How does a protein grip a surface that is both greasy and charged? Our site, on the type VII secretion system protein YukD from Paenibacillus, sets acidic side chains among hydrophobic ones on its strands, next to a helix rich in leucine and alanine.

Here is the target: MNYTVVTVIAMPSGKEFDLELPSDLPLQQLSPALLASVGDEIPEEAEPALRLSVSEYGLSWSDIDPGLTLQEAGVVDGMFMRVERV

And here is our starting nanobody: EVQLVESGGGLVQAGDSLRLSCTASGRTSSDYSMAWFRQAPGKEREFVSVIRSSGGRTDYADSVRGRFSISADSAKNTVYLQMNSLKPEDTAVYYCAVILAFIRGRGRHGFIVEHWGQGTQVTVSS

A model of the two together, with the target as the first chain:
């Protein structure tokens, strides 16, 4: 299992977390880690929908399909990811 | 869905050894990082040991370093915890965990657990 270091930005709070995320798992499978960054310590039992976008430098953002892996989405160490509950 | 089954717990005397096993089952083909945690009665669950999926790197809580050894057999989706020189303070329910992600720069809570096992009791009498 390869890991990618990503700065995850919880929206709307803007709170940032440095995570080591599996690069070979679909982003939808990573939702517990992503939910930990946007919510309380204990996630709700229902699976909320997430909007995910990525940025190389924090200036321009591209929405990404949660069915992709970080590797398939071209996410490399040091990139940013915004996570928002919808 | 991943399921974890621990085994190998029991009652032993101080100074004895035990080996715990944890077998993972599920649909994912990924090699997960695996960890052991423990919880004594009335205390918070605490980290014991982790083995990383990539490279097999291991780490241990200071309280068990040098006495416990974590290893894995990826062909069997099984992780082991060899516990030597057991002490009464090692008495706890031991939980296997699949680690989804790591939080960098976090102390005791630097792990995001995807799945917990049921736990296996280890009791060490003096």
């Amino acid at each position: 299992m390869n890991y990618t270091v990503v700065t995850v930005i919880a929206m709307p709070s803007g709170k940032e977390f440095d995570l080591e995320l599996p690069s070979d798992l679909p982003l939808q499978q990573l939702s517990p880690a992503l939910l930990a960054s946007v919510g309380d310590e204990i996630p709700e039992e229902a699976e909320p929908a997430l909007r995910l976008s990525v940025s190389e430098y924090g200036l321009s953002w591209s929405d990404i399909d949660p069915g992709l892996t970080l590797q398939e989405a071209g996410v490399v160490d040091g990139m940013f990811m915004r996570v928002e509950r919808v | 869905e991943v399921q974890l089954v621990e085994s190998g717990g029991g009652l032993v005397q101080a100074g004895d050894s035990l080996r715990l096993s944890c077998t993972a089952s599920g649909r994912t083909s990924s090699d997960y990082s695996m960890a052991w945690f423990r919880q004594a009665p009335g205390k918070e669950r605490e980290f014991v040991s982790v083995i990383r999926s990539s490279g097999g790197r291991t780490d241990y809580a200071d309280s068990v370093r040098g006495r416990f050894s974590i290893s894995a057999d990826s062909a069997k989706n099984t992780v082991y915890l060899q516990m030597n020189s057991l002490k009464p303070e090692d008495t706890a329910v031991y939980y296997c965990a699949v680690i989804l992600a790591f939080i960098r720069g976090r102390g005791r809570h630097g792990f995001i657990v995807e799945h917990w096992g049921q736990g296996t009791q280890v009791t060490v009498s003096s």

We number residues sequentially along each chain. The structures and binding effects, however plausible, are computed predictions rather than measurements.

At the outset, the binder's CDR3 loop makes most of the contacts, with Phe102 and Arg104 hydrogen bonding, backbone to backbone, to target Glu20 and Asp18. From CDR2, Arg52 forms a salt bridge with that same glutamate. Each candidate is built on the best so far, our working design.

## Candidate 1

Arg104 to Leu versus the starting design: the predicted advantage goes to the variant. Leucine keeps the backbone bond to target Asp18 and trades packing on Glu20 for Leu19, while binder Phe102 also stops packing against Glu20. A hydrophobic side chain may suit this spot despite the acids nearby. We carry Leu104 forward.

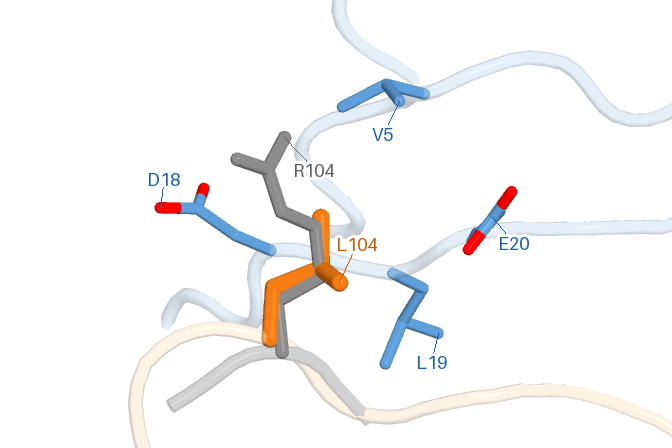
Arg104 to Leu, with the old side chain gray, the new one orange, and target Val5, Asp18, Leu19 and Glu20 blue. In every panel, a dashed line is a polar contact in that particular model; the text goes by what most predictions agree on, which may be fewer bonds.

## Candidate 2

With Phe102 to Tyr and Leu104 to Arg in place, the binder is predicted to underperform the working design. It docks differently: Arg104 forms a salt bridge with target Glu20 and takes over the backbone bond from position 102, which now bonds to target Tyr3. A new salt bridge, then, guarantees nothing. We keep neither mutation.

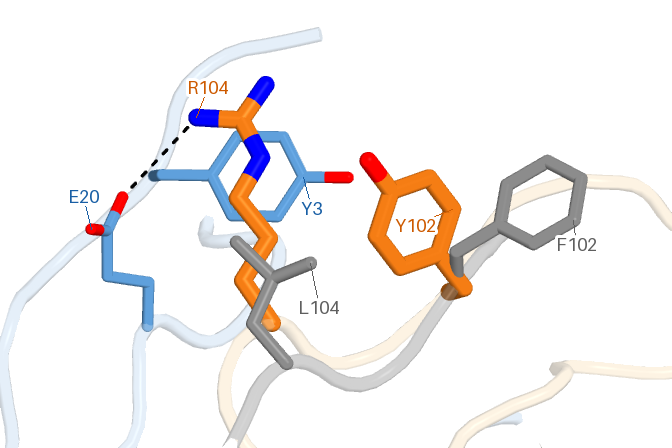
Phe102 to Tyr and Leu104 to Arg near target Tyr3 and Glu20, with the old binder laid onto the new pose.

## Candidate 3

Ser33 to Asp with Ala101 to Ile leaves us a stronger predicted binder. Where alanine only grazes the target, isoleucine nestles against Leu19, Leu21 and Ala33, spanning strand and helix. Binder position 33 gives up its hydrogen bond to target Tyr3, and Leu104 leaves target Val5, but binder Asp31 and Ser53 gain bonds to target Met1, and Ile99 to Tyr3. Filling hydrophobic space is a tempting explanation, though we cannot divide the credit. Both mutations join the working design.

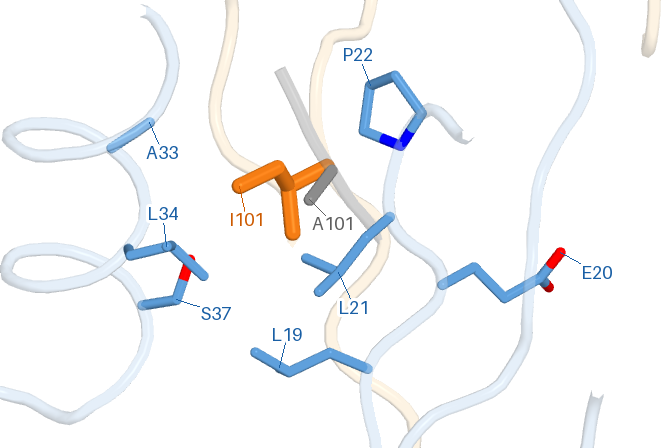
Ala101 to Ile among target residues including Leu19, Leu21 and Ala33.

## Candidate 4

Asp33 to Asn and Ile112 to Leu versus the working design: a large predicted advantage to the working design. Asparagine gains a hydrogen bond and packing with target Tyr3. On the target helix, however, isoleucine covers Ala33, Ala36 and Ser37, whereas leucine reaches only Ala33, and binder Ile103 loses Ser37 too. The loss along the helix may outweigh the gain.

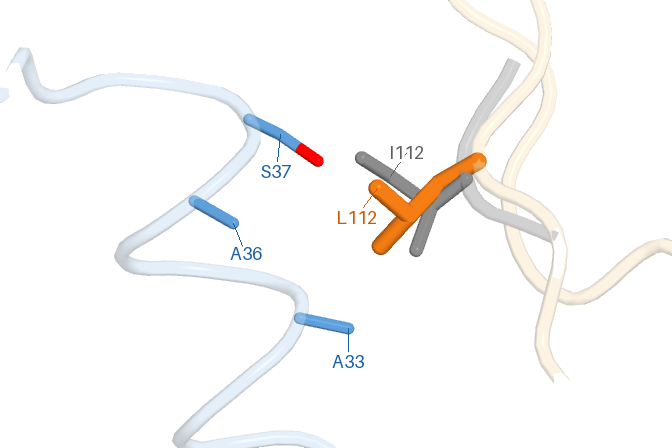
Ile112 to Leu beside target Ala33, Ala36 and Ser37.

## Candidate 5

With Arg52 to Lys and Ile112 to Thr, predicted binding falls far below the working design's. No reliable pose emerges, so we can only note what is at risk: the salt bridge to target Glu20 and the hydrophobic cover on the helix.

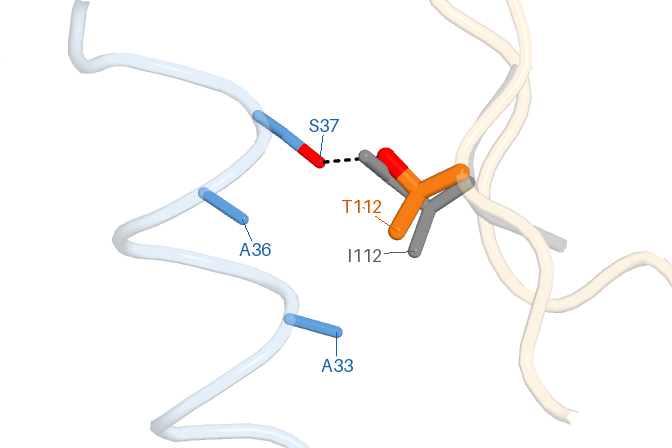
Ile112 to Thr beside target Ala33, Ala36 and Ser37.

## Candidate 6

Ser53 to Phe with Phe102 to Thr leaves predicted binding about the same. Position 53 loses its bond to target Met1. Threonine keeps the backbone bond to target Glu20 but not the ring's packing, while binder Tyr32 settles against target Tyr3, perhaps compensating. The working design stands.

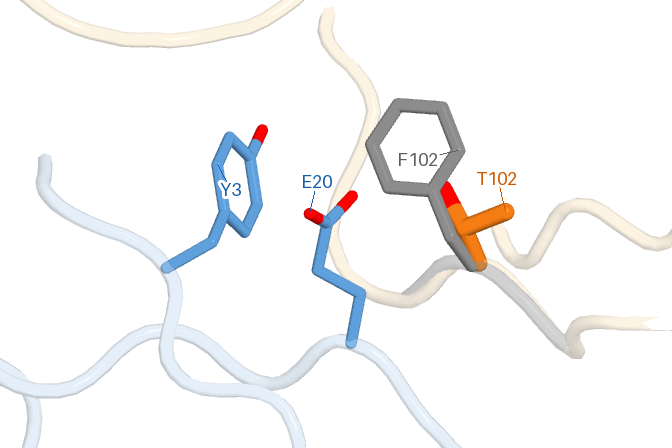
Phe102 to Thr beside target Tyr3 and Glu20.

## Candidate 7

Set Leu104 to Met and Ile112 to Trp against the working design, and the prediction heavily favors the working design. Methionine preserves leucine's contacts and adds target Leu19. Tryptophan loses target Ser37, as does binder Ile103. We might suspect that the bulky ring fits the helix poorly, but neither mutation is tested alone.

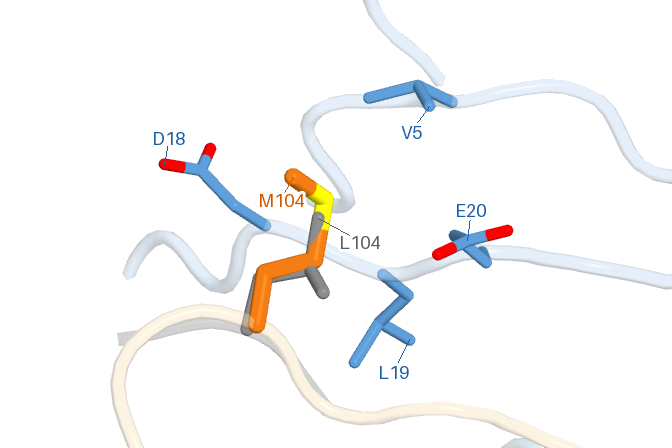
Leu104 to Met beside target Val5, Asp18, Leu19 and Glu20.

## Candidate 8

With Phe102 to Arg in place, the binder is expected to trail the working design. Arginine stays against target Glu20 and keeps the backbone bond, yet forms no salt bridge. Packing on target Tyr3 disappears, and binder Asp33 ends up near Glu20, where like charges may repel.

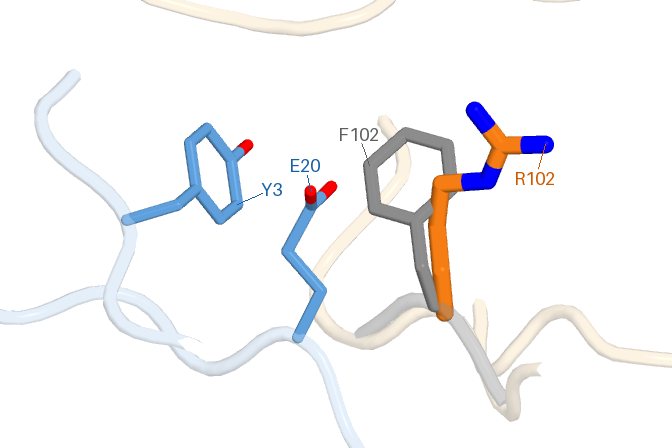
Phe102 to Arg beside target Tyr3 and Glu20.

## Candidate 9

Ile99 to Arg with Leu100 to Ser leaves a far weaker predicted binder, with no dependable placement on the target. Both original residues make backbone hydrogen bonds to target Tyr3, and Leu100 rests on target Pro22 and Leu30. Polar replacements plausibly undermine this hydrophobic stretch of the loop.

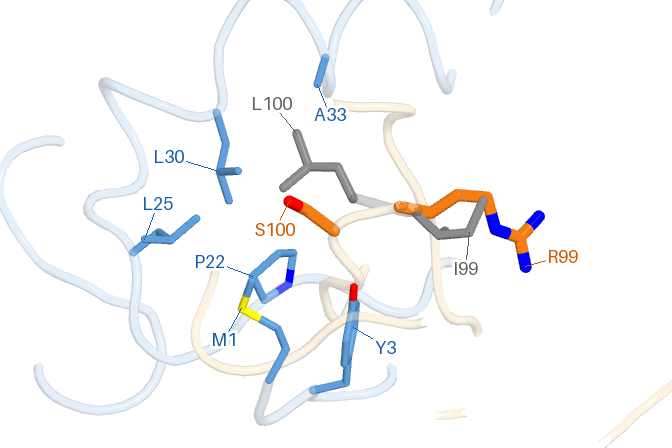
Ile99 to Arg and Leu100 to Ser, laid onto the earlier pose near target Tyr3, Pro22 and Leu30.

## Candidate 10

Phe102 to Val versus the working design: the working design leads by a wide predicted margin. Valine only skims the target, the backbone bond to Glu20 goes, and the pose shifts. Binder Arg57 gains a salt bridge to that glutamate, but the bonds to target Met1 are lost. Threonine, similar in shape, keeps the backbone bond in candidate 6, so size alone seems an insufficient explanation.

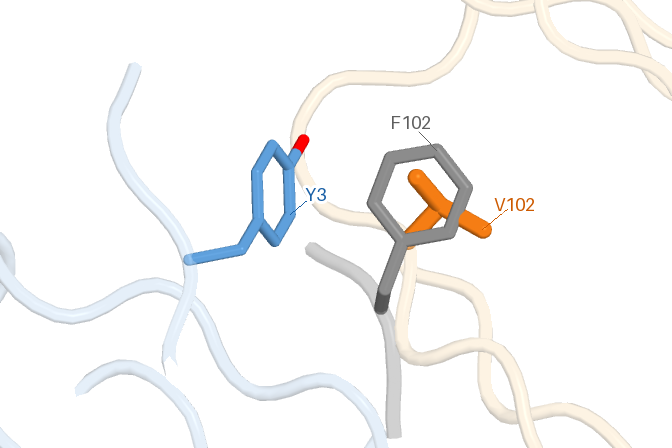
Phe102 to Val near target Tyr3, with the old binder laid onto the new pose.

## Candidate 11

With Leu104 to Asp, the modelled binder falls far short of the working design, and its pose is uncertain. Leucine lies against target Asp18 and Glu20, so another acid here probably brings repulsion while removing packing surface.

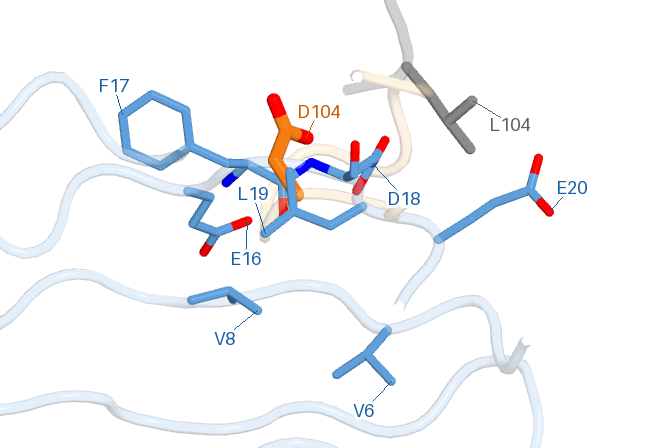
Leu104 to Asp, laid onto the earlier pose near target Asp18, Leu19 and Glu20.

## Candidate 12

Ile101 to Thr with Ile112 to Lys leaves predicted binding much weaker, without a trustworthy pose. Both isoleucines touch target Ala33, so we may be asking a largely nonpolar patch to bury a hydroxyl and a charge.

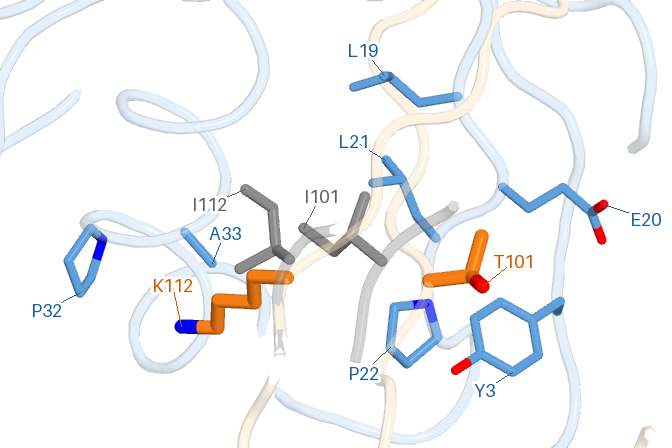
Ile101 to Thr and Ile112 to Lys, laid onto the earlier pose near target Leu19, Leu21 and Ala33.

## Candidate 13

Ile101 to Leu versus the working design: predicted advantage to the working design. Leucine holds target Leu21 and Ala33 but lets go of Leu19, and binder Ile112 slips off target Ala36 and Ser37. These side chains are isomers, which suggests that the position of the branch matters.

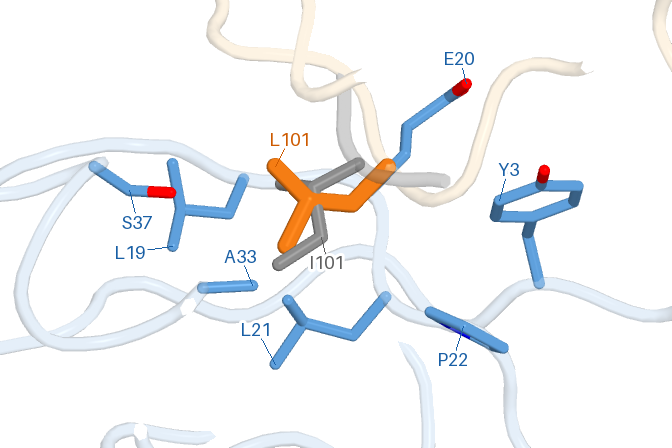
Ile101 to Leu among target residues including Leu19, Leu21 and Ala33.

## Candidate 14

With Ile103 to Thr in place, the binder is predicted to lag far behind the working design. Isoleucine reaches both target Leu19 and Ser37, and smaller, more polar threonine may fail to bridge them. We have no convincing pose to check that against.

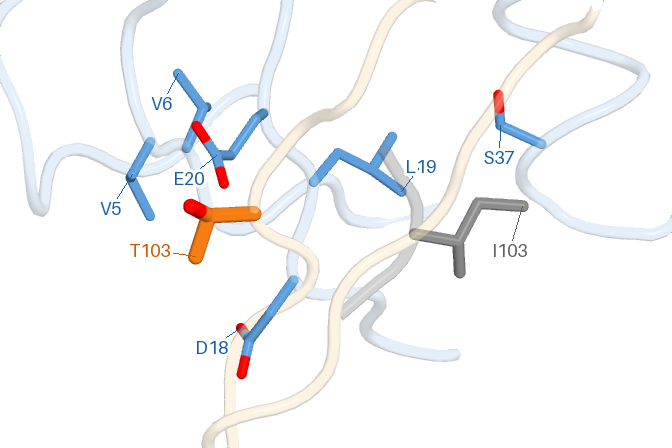
Ile103 to Thr, laid onto the earlier pose near target Leu19 and Ser37.

## Candidate 15

Phe102 to Leu with Leu104 to Ala leaves a much weaker computed binder. Leu102 hardly meets the target, and Ala104 bonds to the backbone of target Glu20 instead of Asp18. Bonds to target Met1 and Tyr3 also go. The loop seems to have slid out of register.

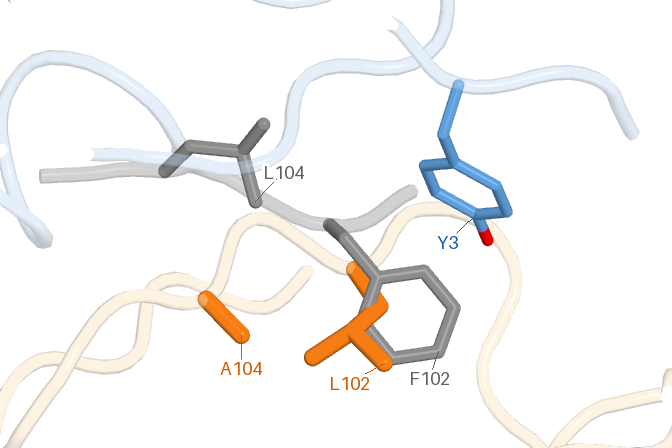
Phe102 to Leu and Leu104 to Ala near target Tyr3, with the old binder laid onto the new pose.

## Candidate 16

Phe102 to Tyr versus the working design: predicted advantage to the variant. Tyrosine retains the packing on target Tyr3 and Glu20 and the backbone bond, while binder Ser54 gains a hydrogen bond to target Asn2. The hydroxyl has no evident partner, so the contacts explain this only partly. Candidate 2's setback may therefore reflect its Arg104 or its earlier background. We keep Tyr102.

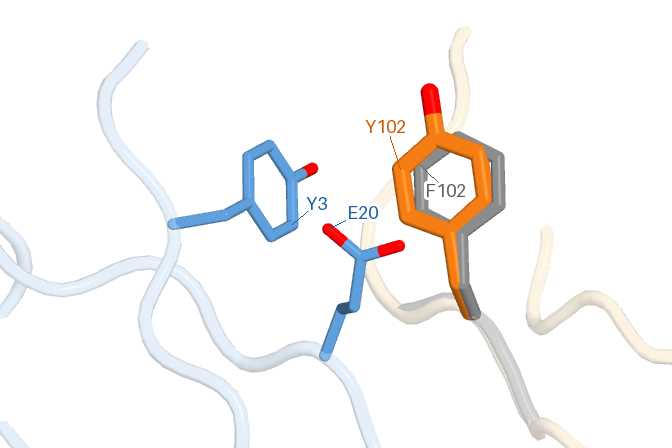
Phe102 to Tyr beside target Tyr3 and Glu20.

## Candidate 17

With Tyr102 to Met, the binder is predicted to underperform the new working design. The backbone bond to target Glu20 survives, but the ring's packing and Ser54's bond to target Asn2 vanish, and binder Asp33 again approaches Glu20. A flexible chain apparently cannot replace this ring.

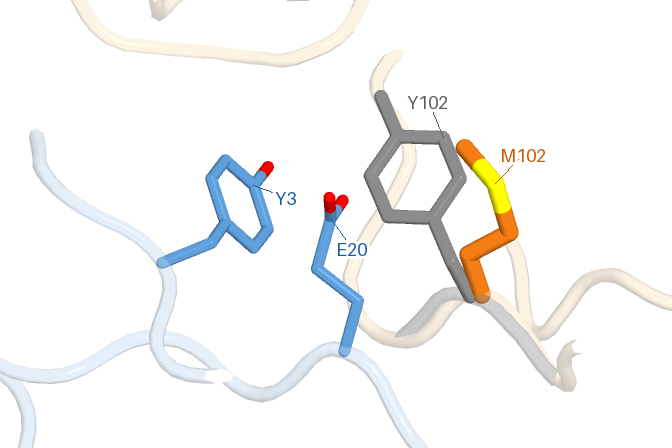
Tyr102 to Met beside target Tyr3 and Glu20.

## What this target wants

Our best design combines Ser33 to Asp, Ala101 to Ile, Phe102 to Tyr and Arg104 to Leu, and is predicted to bind far better than the start, with a confidently modelled interface.

Here is its sequence: EVQLVESGGGLVQAGDSLRLSCTASGRTSSDYDMAWFRQAPGKEREFVSVIRSSGGRTDYADSVRGRFSISADSAKNTVYLQMNSLKPEDTAVYYCAVILIYILGRGRHGFIVEHWGQGTQVTVSS

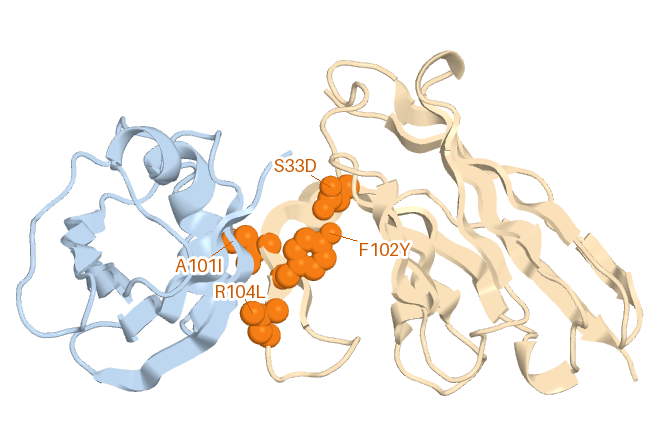
The whole final complex, target pale blue and binder pale orange, with side chains that differ from the start as orange spheres.

The predictions favor a hydrophobic CDR3 whose backbone pairs with target Asp18 and Glu20. They favor an aromatic ring at binder position 102, preferably tyrosine, and leucine at 104. Isoleucine suits 101 and 103, between strand and helix, and 112, along the helix, although 112 is only ever changed alongside another position. Around this core, the best design keeps Ile99 and Leu100 at target Tyr3, Arg52's salt bridge, and hydrogen bonds to the target's first residues.

What the predictions discourage is an acid at 104, polar replacements for the loop's aliphatic residues, and changes that disturb the backbone pairing. Even swapping isoleucine for leucine can cost predicted binding here, so shape deserves as much attention as hydrophobicity.